# Reading a minibinder's interface with a DinB-like protein

The target is a DinB-like domain-containing protein from Cyclobacterium. Its binding site combines a greasy helical patch, a cluster of histidines and neighbouring loops that carry charged and aromatic side chains.

Target sequence: METTKGPKFPLPKEYPLFYKGYIDLVAEKDLKTLSLAQEQFVKNLFGNLTTEKALLSYETNKWSFNELLGHIIDTEKIMHFRALSISRGEKSDFPGFDQDNYVKTAAFNAQPIDKLLDTFLLHRKLLWNFIEAIPEDQINNIGSVDAKPMSLSALLYIIFGHMEHHISIIKNYYLSL

The starting 73-residue minibinder: GLYRFLERMASFVQDKGEEEALEKVIELGLEADKGAPPFSPEELALLRRIIEEMREEGLATEADEAVARELEV

The predicted pose of the binder on its target:
Amino acid sequence: METTKGPKFPLPKEYPLFYKGYIDLVAEKDLKTLSLAQEQFVKNLFGNLTTEKALLSYETNKWSFNELLGHIIDTEKIMHFRALSISRGEKSDFPGFDQDNYVKTAAFNAQPIDKLLDTFLLHRKLLWNFIEAIPEDQINNIGSVDAKPMSLSALLYIIFGHMEHHISIIKNYYLSL
Amino acid sequence: GLYRFLERMASFVQDKGEEEALEKVIELGLEADKGAPPFSPEELALLRRIIEEMREEGLATEADEAVARELEV
Repeated sequence: METTKGPKFPLPKEYPLFYKGYIDLVAEKDLKTLSLAQEQFVKNLFGNLTTEKALLSYETNKWSFNELLGHIIDTEKIMHFRALSISRGEKSDFPGFDQDNYVKTAAFNAQPIDKLLDTFLLHRKLLWNFIEAIPEDQINNIGSVDAKPMSLSALLYIIFGHMEHHISIIKNYYLSL
Repeated sequence: GLYRFLERMASFVQDKGEEEALEKVIELGLEADKGAPPFSPEELALLRRIIEEMREEGLATEADEAVARELEV
């Protein structure tokens, strides 16, 4: 049996344009294949960090490895929740969130890096179980975030594009630590 | 903080149809997602104009104002 469904690449009218940079990073990508590569990168990097290195940052006022991974987890959970609700027909507007305040409040530096890594990997498993179970007639649903259109497919592309953005940051600034 | 501030600025100028301003704010948002960059005088002038217009329309929140004070805009 061949399936032809999957989230289509979103049109700019389907999302707040602030997110365009993330979505464009993963244009023309197979999201499942990309997700597996991202998970392997994260396992290899964060799974080999010592506790001391996990608390390092490349510059004053930049996030540590702990804080960066925690931020990624927070973002993916929120986008996943929005995607879930929109797939169920939710029409109410979702508020934005203050990612800087979330990192300050969460105290990610007080958490073991291996626990954060486990959380990320568990969440990605839940995410894919959700994505693969979305009925075909719901994959193109459109909801609302910050009083702007936000499609289910845009949320999925943002999740993986956001991780690509941070992988680029890690490669450019964190690997020498 | 700064990322959410820029997200709200982008939403505002998008609603106004200001395409050039929107491109600039999107760019600043990507830079802020890797840490607060220094802003050029032109970038600060843009942010100052946007927040002032949001104030006039009653859209600036206390969180926006806290960031504006840190940026001196």

The binder's first two helices lie against target L17 and F18, and the loop after them reaches the histidines. Every structure and binding change here is a computed prediction, not an observation. Each design is compared with the baseline, the best design so far.

## 1. Do L6R, D15H, L30E and D33S hurt binding?

Yes, predicted binding weakens. Binder D33 hydrogen-bonds to target Y22, H71, Q99, H162 and H166, whereas serine bonds only to target K62. Binder E30 trades packing on target Y22 and H165 for a salt bridge to K62. Binder H15 loses the bridge to target K148, while R6 still rests on target F18. The pose shifts, and the new loop contacts apparently fail to compensate. The starting design remains the baseline.

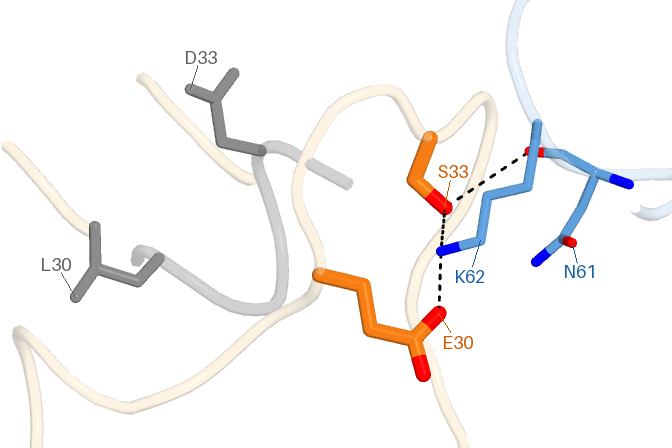
D33S and L30E near target N61 and K62, with the old binder overlaid on the new pose, old side chains gray, new ones orange and target residues blue. Throughout, dashed lines are the polar contacts of just the one model drawn; only those that persist from model to model count as bonds in the text.

## 2. Would you expect I26F and G35D to destabilise the complex?

Yes, severely, according to the prediction. Binder I26 packs against both L17 and F18 of the target, but phenylalanine keeps only F18. Position 35 merely grazes the target either way. Binder D33 also loses target Y22 and H165, and binder Y3 its backbone bond to target D100, suggesting that the disturbance spreads.

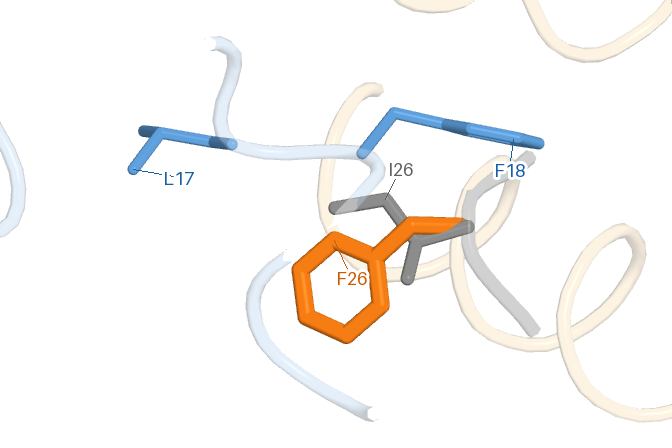
I26F beside target L17 and F18.

## 3. Is the interaction likely to be reinforced by K34V and A36S?

Yes, it is likely reinforced. Binder position 34 gives up hydrogen bonds to target Y58 and Y173, but valine pairs backbones with target W63 and packs against W63, I169 and Y174. Binder S36 adds a backbone hydrogen bond to target K62. A compact side chain may let the loop sit closer. Both substitutions enter the baseline.

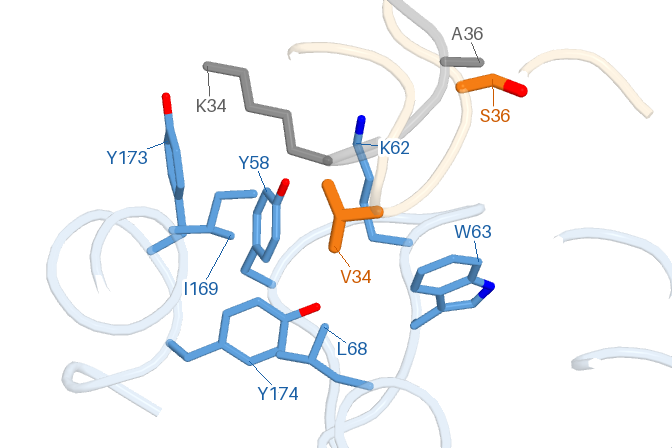
K34V and A36S among target Y58, K62, W63, I169 and Y174.

## 4. Can Y3H, R4H, L30T and V34Y be regarded as beneficial?

No, they are predicted to be highly detrimental. Binder H3 loses the hydrogen bond to target Y22, though it gains one to Q99. Binder H4 drops the salt bridge to target D146, and the shorter T30 hardly reaches target Y22 or H165. Binder Y34 finds packing partners but loses the backbone pairing with target W63.

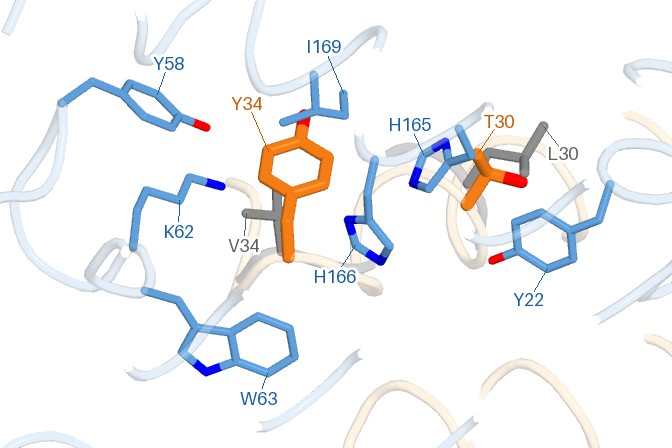
V34Y and L30T with target Y22, Y58, W63 and H165.

## 5. Would Y3G and D33A be considered affinity-maturing?

No, predicted affinity erodes sharply. Glycine keeps binder position 3's backbone bond to target D100, but has no ring to cover F18 and Q99 or hydroxyl to reach Y22. Alanine cannot accept the hydrogen bonds that binder D33 takes from the histidine pocket. Both probably matter, though this design cannot separate them.

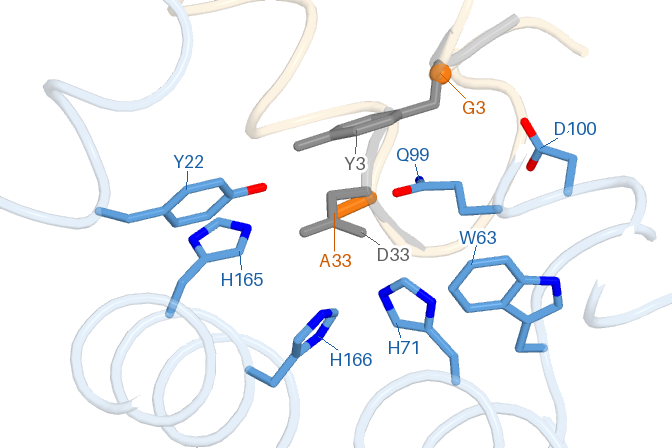
D33A and Y3G near target Y22, H71, Q99, D100 and H166.

## 6. Do L2M, E7N, I26F and L30T hurt binding?

Yes, predicted binding suffers badly. No reliable pose emerges, so contacts cannot explain the result. In the baseline, binder L2 bonds through its backbone to target D100, E7 bonds to target Y19, and I26 and L30 supply hydrophobic packing. I26F and L30T have each appeared in an unfavourable design already, making them plausible suspects.

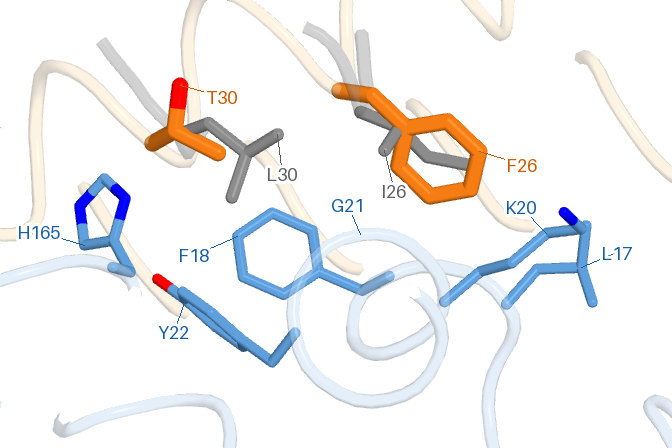
I26F and L30T with target L17, F18, Y22 and H165.

## 7. Would you expect R4S, Q14K, I26V and G29F to destabilise the complex?

Yes, the complex is likely much less stable. Its pose is again uncertain, leaving only chemical guesses. Serine cannot reproduce binder R4's salt bridge to target D146, and binder K14 would bring positive charge near target K148. Valine shortens binder I26, while phenylalanine adds bulk where binder G29 skims target F18 and Y22.

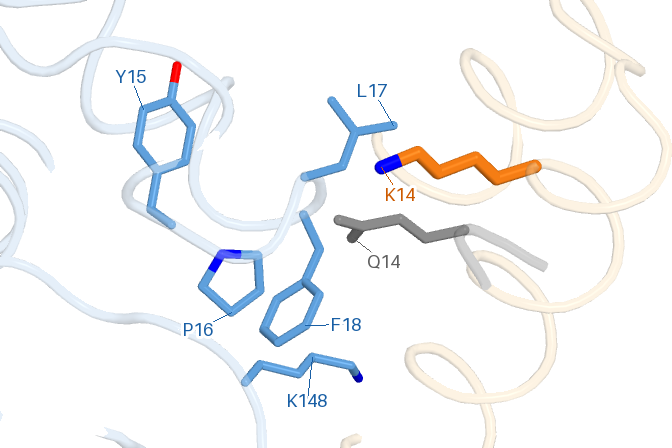
Q14K near target L17, F18 and K148.

## 8. Is the interaction likely to be reinforced by L6F, V25A, I26L and V34S?

No, it is likely undermined, and heavily. Binder F6 only brushes target F18, where leucine packs properly. Binder L26 preserves its packing, and position 25 stays marginal. Binder S34 retains the backbone pairing with target W63 but sheds valine's packing on W63, I169 and Y174, so that pairing alone seems insufficient.

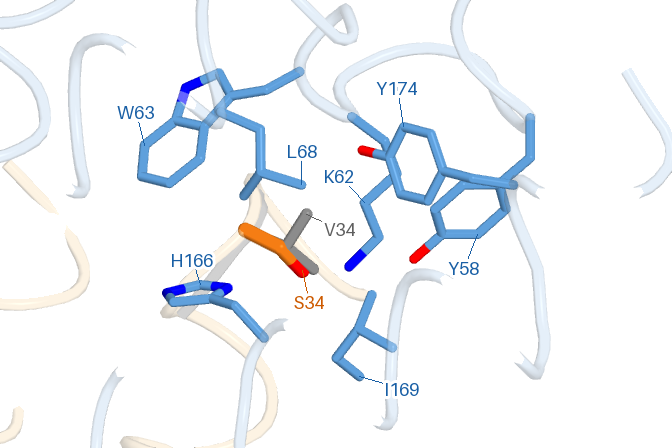
V34S beside target W63, I169 and Y174.

## 9. Can R4G and P37L be regarded as beneficial?

No, the prediction is strongly detrimental. Binder R4 lies along target G96 and D98 and forms a salt bridge with D146, while glycine makes no lasting contact. Binder position 37 hardly meets target K62 before or after. The arginine's loss is the likelier cause, although replacing proline could also loosen the loop.

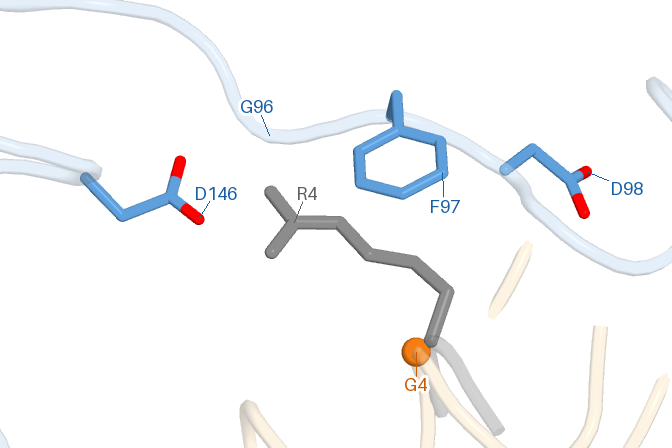
R4G with target G96, D98 and D146.

## 10. Would S11D and Q14R be considered affinity-maturing?

No, predicted affinity erodes. Binder S11 hydrogen-bonds to target K148, but aspartate only leans on it, despite the opposite charge. Binder R14 still packs against target L17 but loses glutamine's hydrogen bond to the L17 backbone, which an arginine tip is poorly suited to replace.

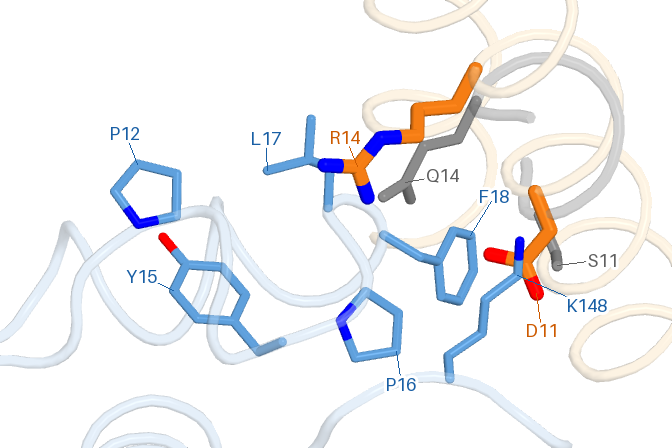
Q14R and S11D near target L17, F18 and K148.

## 11. Do S11E and Q14L hurt binding?

Yes, binding is predicted to weaken. Binder E11 does form a salt bridge with target K148, but binder D15 loses its own, so the bridge has effectively moved. Binder L14 packs on target L17 yet cannot hydrogen-bond to its backbone, and binder L22 loses contact with that residue.

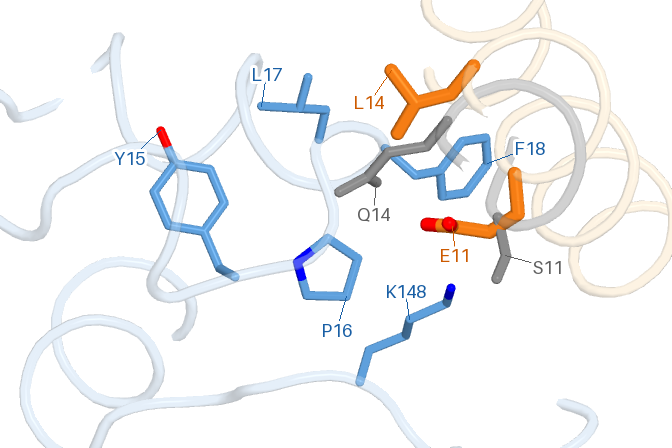
Q14L and S11E beside target L17 and K148.

## 12. Would you expect Q14E, E18D, V34N and S36A to destabilise the complex?

No, the complex is likely stabilised. Binder E14 keeps glutamine's contacts with target L17 and adds a salt bridge to K148. Binder N34 holds on to target W63, trading packing on I169 and Y174 for hydrogen bonds to Y58, K62 and Y174. Binder A36 pairs backbones with target N61 in place of the bond to K62, and position 18 stays out of steady contact. The credit cannot be divided, and all four enter the baseline.

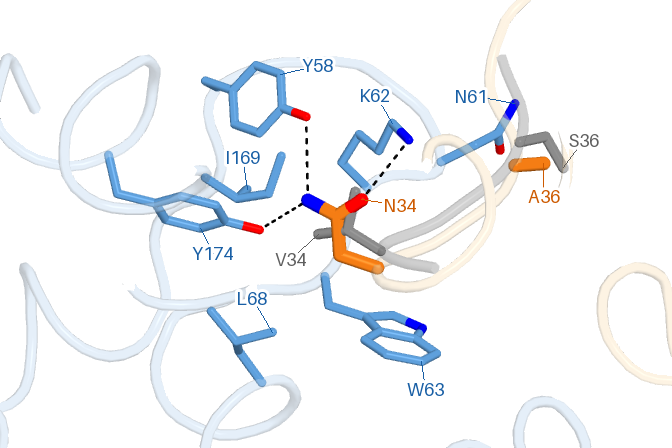
V34N and S36A among target Y58, N61, K62, W63 and Y174.

## 13. Is the interaction likely to be reinforced by D33G and N34G?

No, it is likely undermined. The binder's two glycines only graze the target, abandoning the bonds to the histidine pocket and to target Y58, K62, W63 and Y174. Backbone bonds from binder E31 and A36 vanish too, suggesting that the side chains at 33 and 34 help organise the loop.

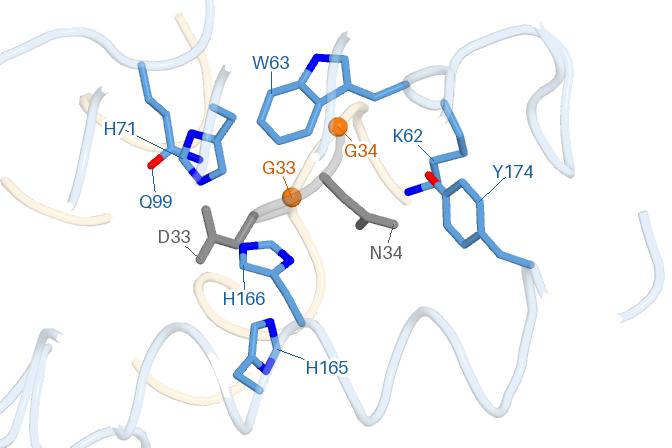
N34G and D33G near target K62, W63, H71, H166 and Y174.

## 14. Can E7L, L22M, L30G and G35D be regarded as beneficial?

No, they are predicted to be very detrimental, with no trustworthy pose to show why. Leucine cannot make binder E7's hydrogen bond to target Y19, and methionine alters the residue resting on target L17. Glycine removes binder L30's side chain, while aspartate may constrain binder position 35, whose backbone bonds to target K62.

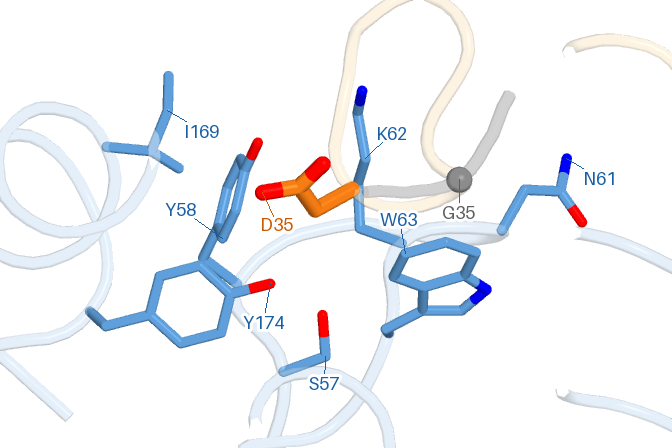
G35D near target N61, K62 and W63, with the variant overlaid on the earlier design's pose.

## 15. Would E14Q and N34D be considered affinity-maturing?

No, predicted affinity stays about flat, and the baseline stands. Binder Q14 keeps target L17 but loses the salt bridge to K148. Binder D34 gains a bridge to target K62 and keeps its bonds to Y58 and the W63 backbone, while losing Y174. The substitutions may offset each other, or each may matter little.

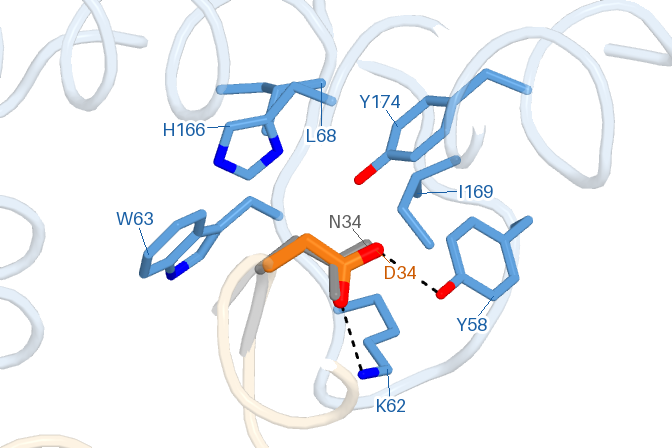
N34D with target Y58, K62, W63 and Y174.

## 16. Do L2F, L30Y, N34E and G35F hurt binding?

Yes, predicted binding drops steeply. Binder F2 keeps its backbone bond to target D100, and Y30 even adds a hydrogen bond to target H165. However, the longer binder E34 loses the backbone pairing with target W63, and F35 replaces a backbone bond to target K62 with packing. Bulk probably keeps the two loops from meshing.

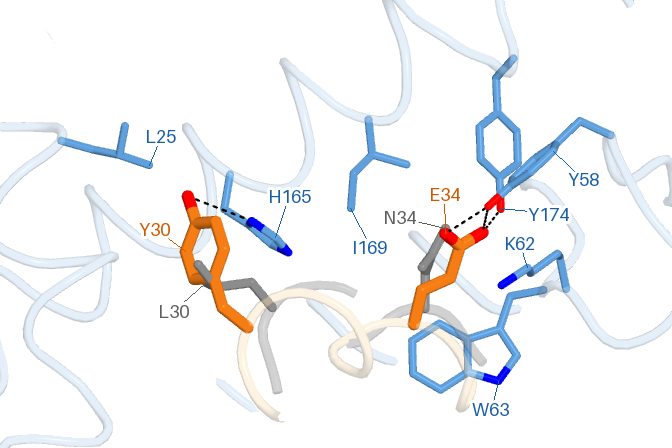
N34E and L30Y near target Y58, K62, W63, H165 and Y174.

## What this target wants

Design 12 is the best overall, with a confidently modelled interface and far better predicted binding than the start. It carries Q14E, E18D and K34N, with position 36 back at alanine.

Final sequence: GLYRFLERMASFVEDKGDEEALEKVIELGLEADNGAPPFSPEELALLRRIIEEMREEGLATEADEAVARELEV

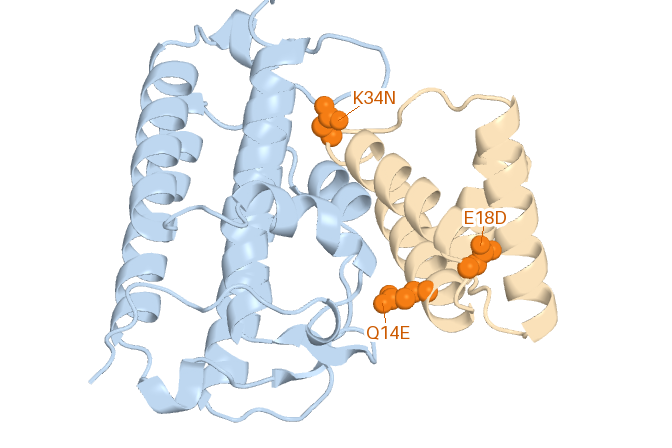
The final complex, with the target pale blue, the binder pale orange and side chains that differ from the start as orange spheres.

Along the binder's first helix, the predictions favour an aromatic Y3 against target F18 and Y22, and a long, positive R4 reaching target D146. Binder position 14 suits glutamate or glutamine, which can bond to the target's L17 backbone, with binder D15 meeting target K148. Aliphatic binder L6, L22, I26 and L30 cover the patch formed by target L17, F18, Y22 and H165.

In the binder's loop, they favour D33 in the histidine pocket, followed by a compact residue that pairs backbones with target W63 and also engages nearby side chains. Asparagine, aspartate and valine all fit that description, and binder position 35 fares best as glycine.

The predictions discourage stripping the side chains from binder positions 3, 4, 30, 33 or 34, and adding bulk at 26, 34 or 35. Because every design combines substitutions, these preferences are inferred from recurring patterns, and none is established for a single residue.